Biochemist: The target is a nucleotidyltransferase domain-containing protein from Flavobacterium sp., possibly just one domain of it. The site takes in parts of its helices, a strand and several loops, including the C-terminal stretch.

The target sequence is: MYTIKKLHTHIQNFLSELEVNNFVISRVVLFGSYAKGGVHENSDIDLAIWLKNYTDQQQDFLSKISAKFYPINAKFYDANETEEEDPFVGIIEQTGKELPIENIKKTTLWT

The starting design is an 88-residue minibinder: MSAAERMLAEAEAVEAAEPSNLELYVLYFYNLALSYYMEHRERRGPGRPKTPEEREIEALFRRLEAEEDPEELMRLLVEIIRAAVRAQ

Predicted complex (target, then binder):
Amino acid sequence: MYTIKKLHTHIQNFLSELEVNNFVISRVVLFGSYAKGGVHENSDIDLAIWLKNYTDQQQDFLSKISAKFYPINAKFYDANETEEEDPFVGIIEQTGKELPIENIKKTTLWT
Amino acid sequence: MSAAERMLAEAEAVEAAEPSNLELYVLYFYNLALSYYMEHRERRGPGRPKTPEEREIEALFRRLEAEEDPEELMRLLVEIIRAAVRAQ
Repeated sequence: MYTIKKLHTHIQNFLSELEVNNFVISRVVLFGSYAKGGVHENSDIDLAIWLKNYTDQQQDFLSKISAKFYPINAKFYDANETEEEDPFVGIIEQTGKELPIENIKKTTLWT
Repeated sequence: MSAAERMLAEAEAVEAAEPSNLELYVLYFYNLALSYYMEHRERRGPGRPKTPEEREIEALFRRLEAEEDPEELMRLLVEIIRAAVRAQ
């Protein structure tokens, strides 16, 4: 299991990489094992991410970015879509917790 | 109520509830508490000597960053936020 500092830093680095690649993040929800409890050493960090500038053409590129941040397992959604087609979104919203992304992105680690 | 006092009430409620998904709340409150303290340091002037209260908060963050037990992490976060309320 990650220490809390390593977990925070890893998520922060991933979100920063998305923004460096010009993605505009609207909302992030942590779900899965971290949201349910019972985390073990092989648990994924399951993030659902809504992007204001999402297109299906970018799905492969988003997958390549995400692959650099193992064990983050990211799902991406269109923030402008009023009706989500993925039926799993309801479960994510029911069981997950929205992370305060503005605070995450503003936080600099002390050194 | 101040932002720090609202954060404390929320953190205390989570600690008392003893949820099965405590790891989620630990990450959530870590982000909030760290962001709050870093903003406090910036407003005060990062070049100024640390107060005793600031040294206390930073020592608690160092203990938290070394800890792995979610229950102890949550207890430390409540303690950090309580110290932040006292320091405002």

How do the two fit together?

Structural biologist: Every structure and outcome here is a computed prediction, untested by experiment. The binder's second helix supplies most of the contacts, reaching target residues such as I4, H8, Y34, K97 and P100, while its third helix meets target K5 and W110. Each variant is compared with the parent sequence, meaning the best design so far.

Biochemist: What does Y25Q do?

Structural biologist: It comes out behind in the prediction. Binder Y25, in helix 2, rests against target K97, and with glutamine there the binder cannot be placed reliably. An aromatic ring can cover the hydrocarbon part of a lysine, which a smaller, polar amide probably does less well.

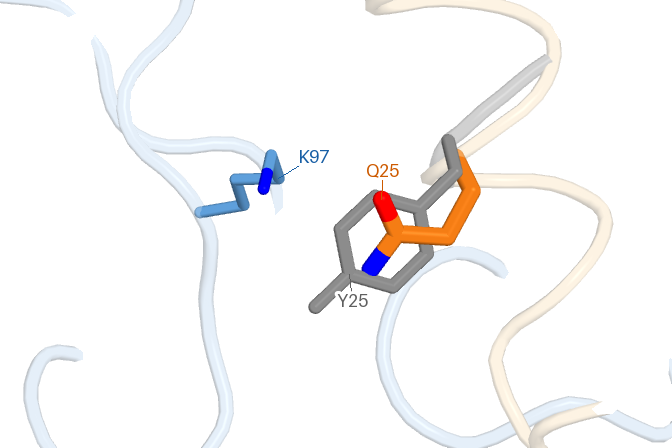
Y25Q beside target K97, with the old side chain in gray, the new one in orange and the target in blue. Here and below, any dashes link polar atoms that lie close in one sampled model; the description keeps to bonds found in a majority of the models.

Biochemist: And next door, L24M?

Structural biologist: That also falls behind. Binder L24 nestles among target L30, Y34, A35 and K97, and forms a backbone-to-backbone hydrogen bond with Y34. The variant has no dependable binding arrangement. Methionine is still hydrophobic, so its shape or flexibility may be the difficulty in this sequence.

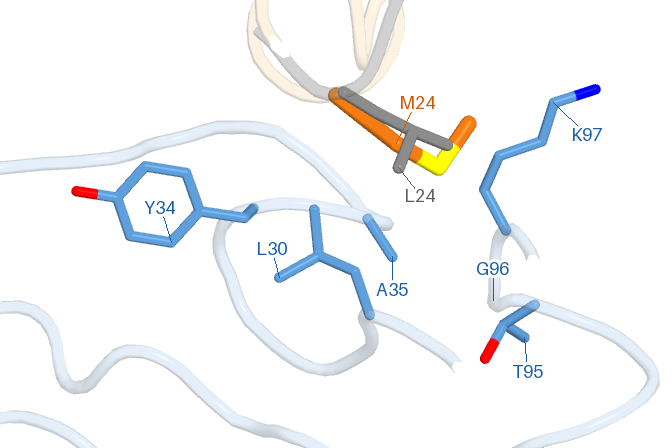
L24M with target L30, Y34, A35 and K97.

Biochemist: What about L24H together with L73Y?

Structural biologist: The prediction puts that pair far behind. Histidine brings polarity to the largely hydrophobic surroundings of binder position 24, and tyrosine adds bulk in helix 4, where L73 touches target I4. The docking becomes uncertain, and either mutation could be responsible.

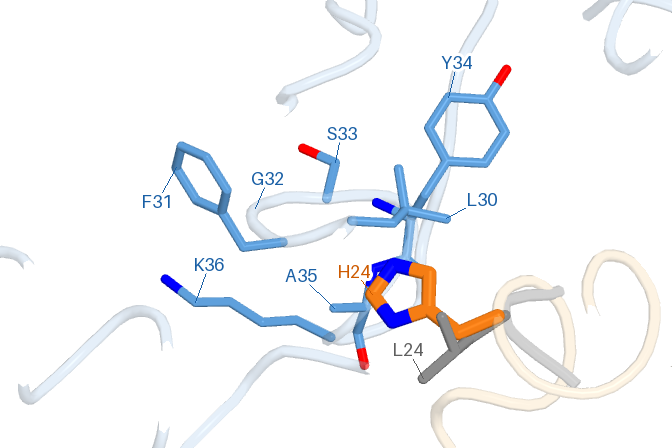
L24H, overlaid on the parent's pose, near target L30, F31, Y34 and A35.

Biochemist: How does L27D fare?

Structural biologist: It lands far behind. Binder L27, in helix 2, lies against target I4, L7 and L99, and the variant has no trustworthy placement. Burying aspartate among those hydrocarbon side chains would strip water from a charge without offering it a partner, a likely reason for the loss.

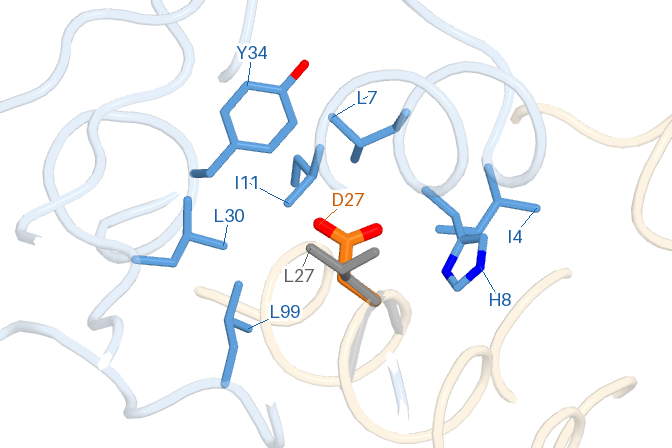
L27D, overlaid on the parent's pose, among target I4, L7, I11, L30 and L99.

Biochemist: And Y37L, farther along that helix?

Structural biologist: It comes out behind, with the binder's position unresolved. Binder Y37 has no consistent contact with the target in this parent sequence, so the contacts don't explain the result.

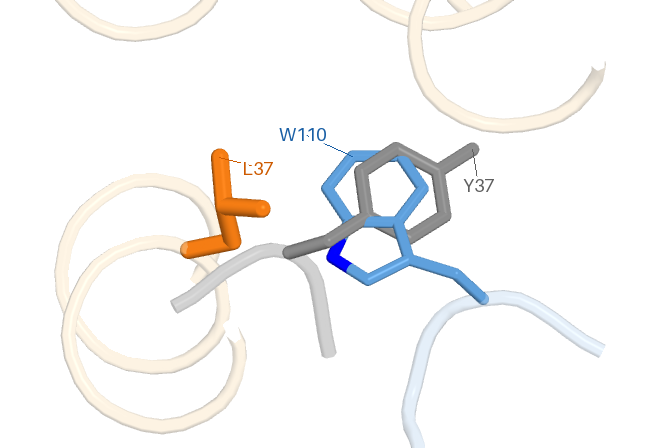
Y37L with target W110.

Biochemist: What happens with E58Y in helix 3?

Structural biologist: This variant trails far behind in the prediction. Binder E58 sits against target W110, and with tyrosine no convincing complex emerges. Aromatic rings can stack on tryptophan, but only with suitable room and geometry, which may be missing here.

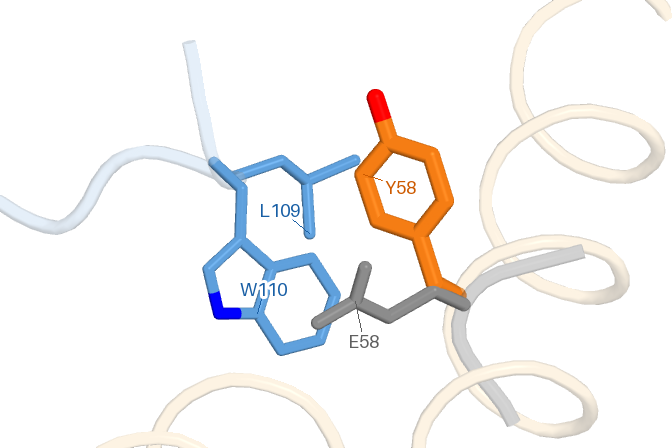
E58Y near target L109 and W110.

Biochemist: Suppose L24M is combined with L64F?

Structural biologist: Together they finish far behind, again without a reliable pose. Besides altering the contact around target Y34, this replaces binder L64, a helix 3 residue touching target I4. The setback exceeds that of L24M alone, suggesting that the bulkier phenylalanine adds a cost.

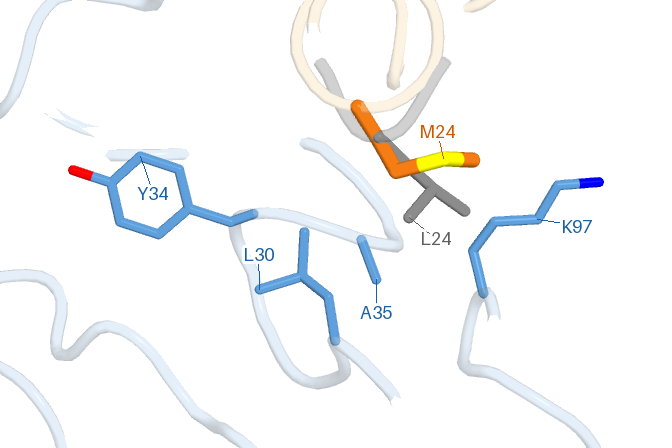
L24M in the paired variant, with target L30, Y34, A35 and K97.

Biochemist: How about L24F with M38Q?

Structural biologist: That pair comes out ahead, and both mutations enter the parent sequence. Binder F24 keeps the contacts with target L30, Y34 and K97 and adds F31, giving up A35 and the backbone hydrogen bond. Farther along helix 2, M38 only grazes target T108, whereas Q38 hydrogen bonds to the backbone of T107 and lies against L109.

Neighbors adjust too: binder L27 trades target L7 for I11, and binder N21 loses its hydrogen bond to target A35. Fuller hydrophobic packing and the glutamine's hydrogen bond could each help, but their contributions can't be separated.

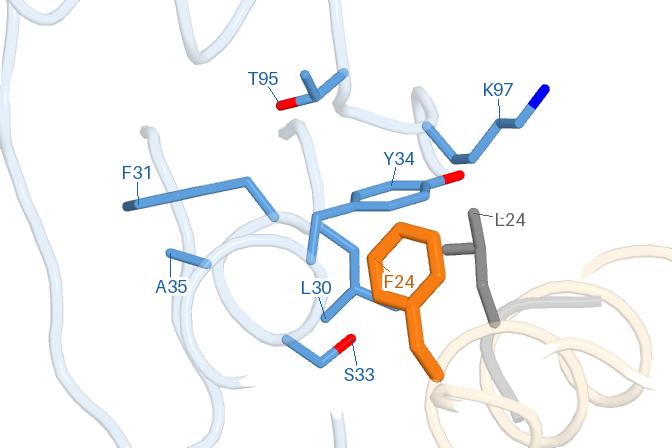
L24F among target L30, F31, Y34, A35 and K97.

Biochemist: On that parent sequence, what does L34Q do?

Structural biologist: It drops far behind. Binder L34, in helix 2, now touches target H8 and W110, and the glutamine variant finds no secure placement. Leucine probably gives those rings a nonpolar surface that an amide can't replace.

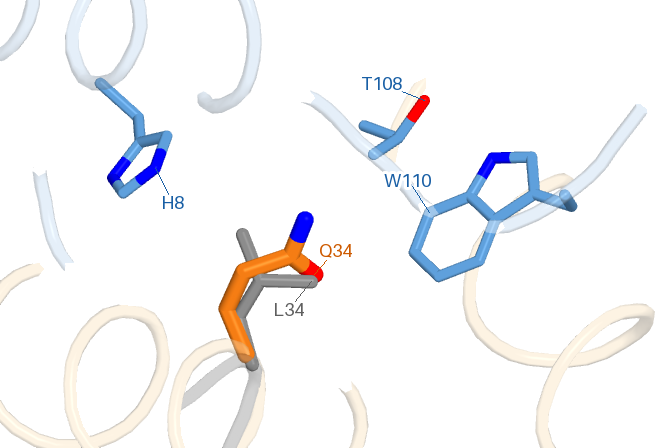
L34Q, overlaid on the parent's pose, with target H8, T108 and W110.

Biochemist: And N31S, a turn away?

Structural biologist: It moves ahead in the prediction and is carried forward. Binder N31 hydrogen bonds to target H8 and touches L99, while serine only brushes H8, L99 and P100. Some contacts elsewhere go too, including binder Q38 with target L109. These losses don't explain a gain, though a smaller side chain might let the helix settle more comfortably.

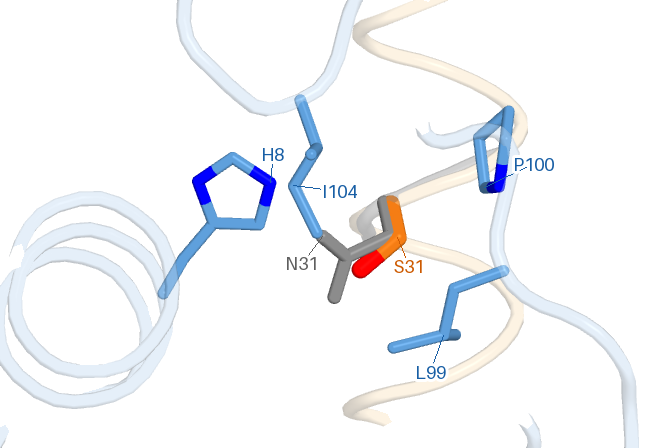
N31S with target H8, L99, P100 and I104.

Biochemist: What about E15M in helix 1?

Structural biologist: It comes out ahead and joins the parent sequence. Neither glutamate nor methionine has a persistent target contact here, and binder S35 and E39 lose packing against target N103. Any benefit may lie within the binder's own fold, since the interface offers no clear explanation.

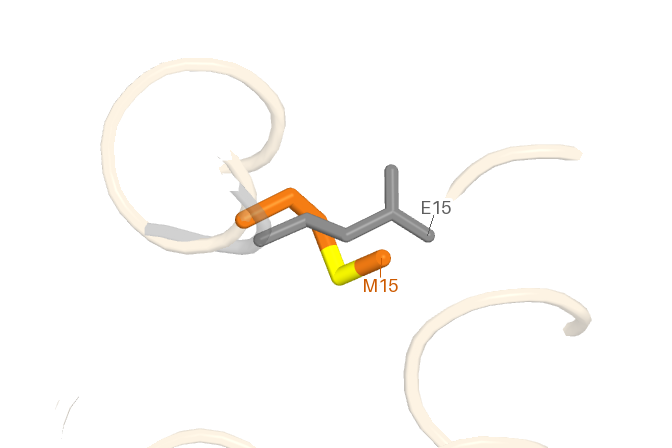
E15M, with no target residue near enough to be drawn.

Biochemist: How do L32M and F61I do together?

Structural biologist: They fall behind. Binder position 32, in helix 2, still touches target P100, and position 61, in helix 3, still meets W110. Binder S35 regains packing with target N103, but binder R41 and E42 stop packing against target L109 and K106, respectively. The fit along the target's C-terminal stretch may be poorer, though neither mutation can be singled out.

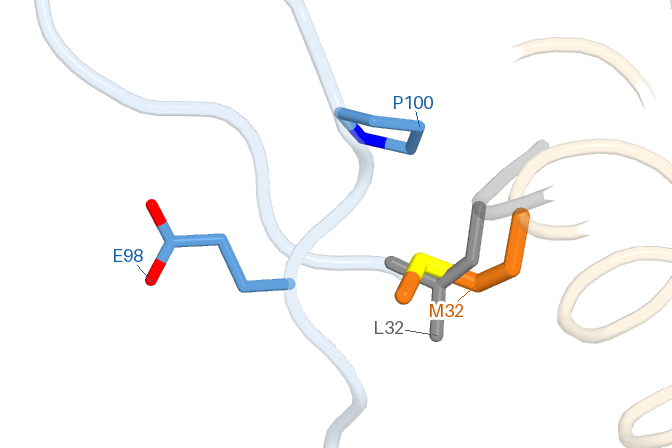
L32M beside target E98 and P100.

Biochemist: And Y30L with L32W?

Structural biologist: The prediction leaves them far behind, with no well-defined complex. Binder Y30 spans target I4, K5 and H8, and binder L32 rests on target P100. Leucine may cover too little of the first patch, or tryptophan may crowd the second, or both.

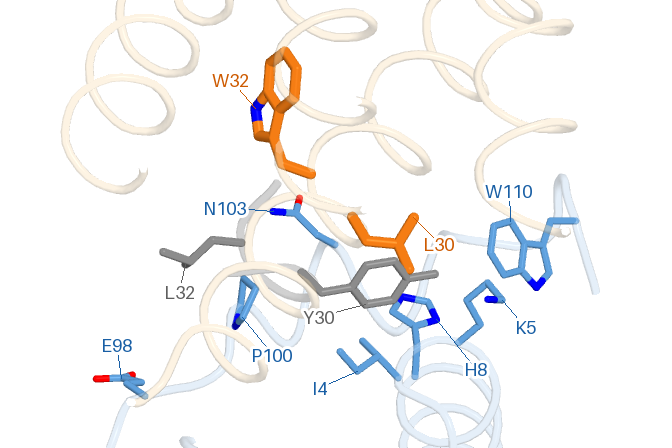
Y30L and L32W with target I4, K5, H8 and P100.

Biochemist: What does E23M change?

Structural biologist: It comes out about level, so the parent sequence stays. Near the start of helix 2, binder E23 touches target Y34, while methionine reaches V39 instead, and the binder shifts. Binder N21 regains its hydrogen bond to the backbone of target A35, but binder E10 loses a salt bridge with target K97, and F24 leaves target F31 and Y34. The gains and losses may roughly cancel.

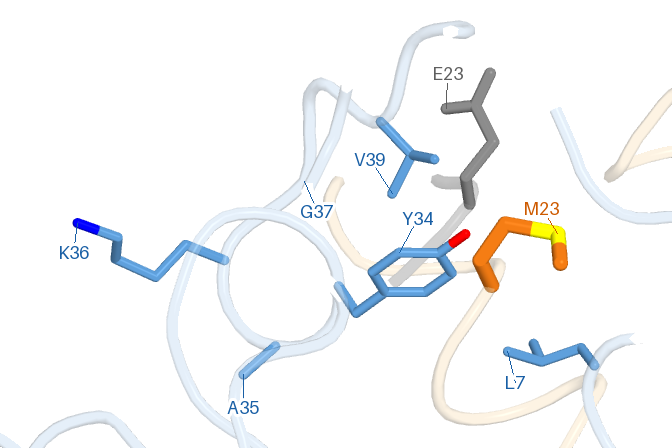
E23M near target Y34, A35, K36 and V39.

Biochemist: And if E23M comes with F24M?

Structural biologist: That is roughly a tie as well, and neither is kept. The pose shifts, with binder M23 touching target Y34. Binder M24 hydrogen bonds through its backbone to Y34 and contacts A35 and K97, giving up the ring's packing against L30, F31 and Y34. The N21 hydrogen bond returns and the E10 salt bridge goes. So methionine at 24, unfavorable in the starting design, seems tolerable in this setting.

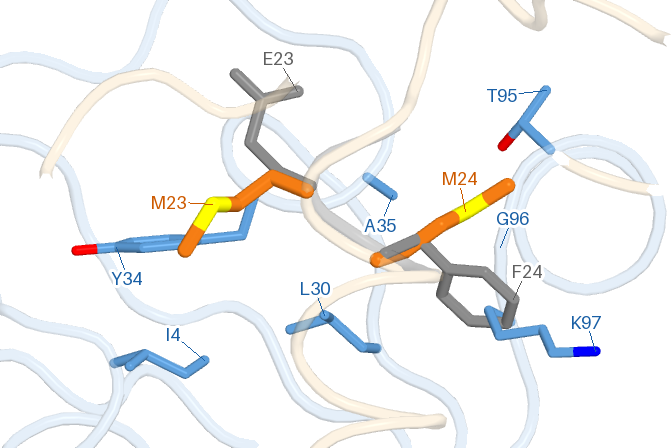
F24M and E23M, with the parent overlaid on the new pose, near target L30, Y34, A35 and K97.

Biochemist: What about E42W?

Structural biologist: It finishes about even and isn't adopted. Binder E42, late in helix 2, forms a salt bridge with target K106, whereas tryptophan leans on L109. Binder F24 also loses target Y34. The new hydrophobic contact may make up for the lost charge pair without improving on it.

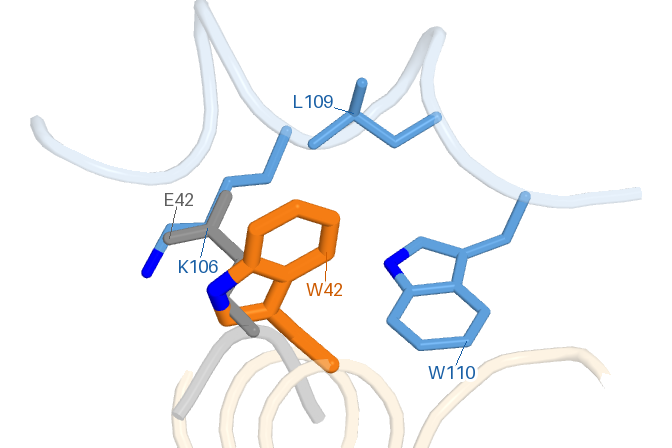
E42W with target K106, L109 and W110.

Biochemist: How does Y28S turn out?

Structural biologist: Far behind in the prediction. Binder Y28, in helix 2, lies along target K97, while serine touches P100 instead. The E10 salt bridge to K97 disappears, and binder F24 loses target F31 and Y34. New contacts with target N103 and K106 don't compensate, which suggests that the tyrosine supports this whole end of the interface.

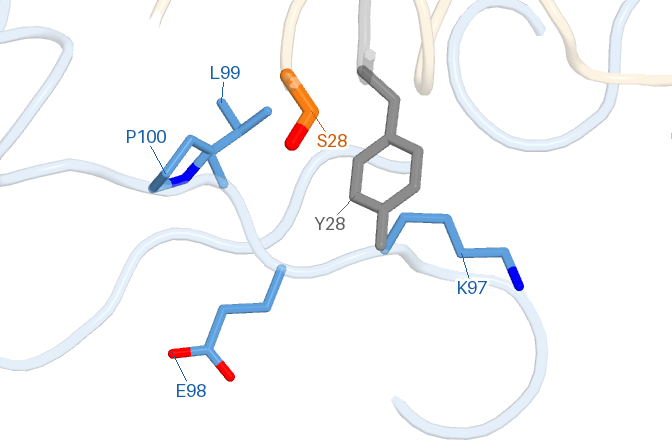
Y28S beside target K97, E98, L99 and P100.

Biochemist: What does L64F do by itself?

Structural biologist: It comes out behind. Binder L64 only skims target I4 in this parent sequence, and phenylalanine makes no lasting target contact. So small a contact change explains little, although the ring may fit poorly between the binder's own helices.

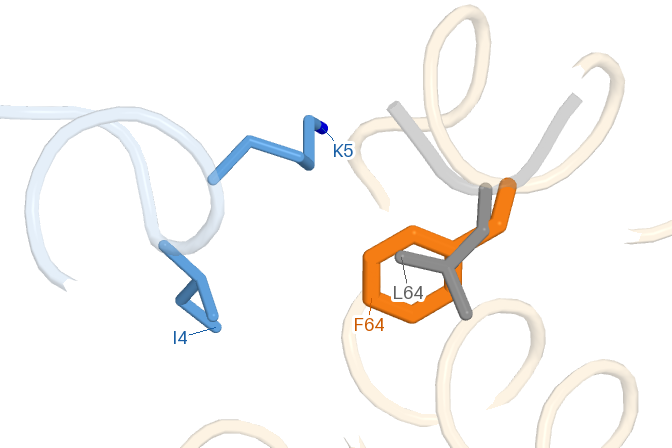
L64F near target I4 and K5.

Biochemist: And L27V?

Structural biologist: The prediction places it behind. Binder L27 reaches target I4, I11 and L30, but valine retains only L30, even as binder S35 and E39 gain packing with target N103. Together with L27D, this suggests that the position needs reach as well as hydrophobicity. Valine is also less suited to helices.

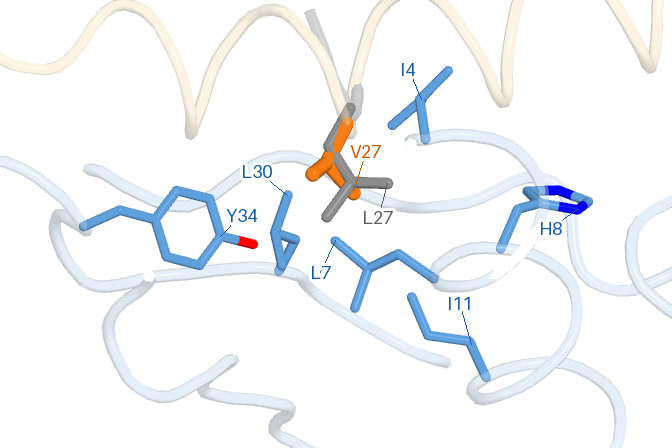
L27V among target I4, I11 and L30.

Biochemist: Which design is best overall?

Structural biologist: The one carrying E15M, L24F, N31S and M38Q. It comes out far ahead of the starting design, with a confidently predicted interface.

Its sequence is: MSAAERMLAEAEAVMAAEPSNLEFYVLYFYSLALSYYQEHRERRGPGRPKTPEEREIEALFRRLEAEEDPEELMRLLVEIIRAAVRAQ

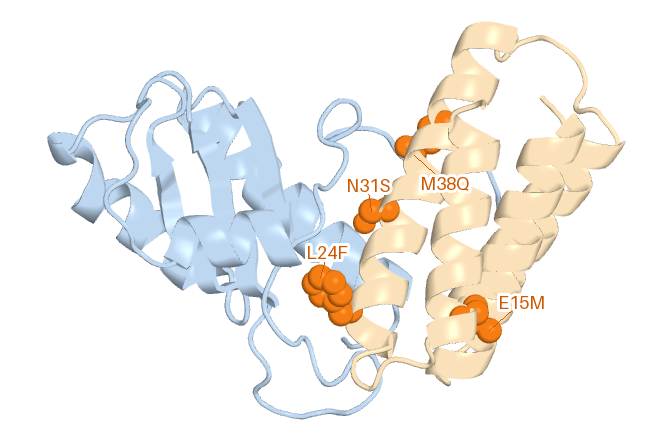
The whole final complex, with the target in pale blue, the binder in pale orange and side chains that differ from the start as orange spheres.

Biochemist: So what does this target want from a binder?

Structural biologist: The predictions favor a helix with a well-fitted hydrophobic face. That means a leucine at binder position 27 reaching target I4, I11 and L30, a tyrosine at 28 along target K97, and a leucine at 34 against target W110. Position 24 suits a hydrophobic residue near target L30 and Y34, with phenylalanine in the best design and methionine depending on context. Binder Y30 covers target I4, K5 and H8, L32 meets target P100, and F61 joins E58 against target W110, though the mutations at 30, 32 and 61 come only in pairs.

They also favor a small serine over asparagine at binder position 31, and methionine at 15, away from the interface. Polar contacts complete the modelled site: binder Q38 with the backbone of target T107, and salt bridges from binder E10, E42 and E65 to target K97, K106 and K5, respectively. Binder positions 23 and 42 allow some variation.

The changes to avoid, by these predictions, are charge or a shorter side chain at 27, a polar replacement at 34, smaller replacements for the tyrosines at 25, 28 and 37, and added aromatic bulk at 58 or 64.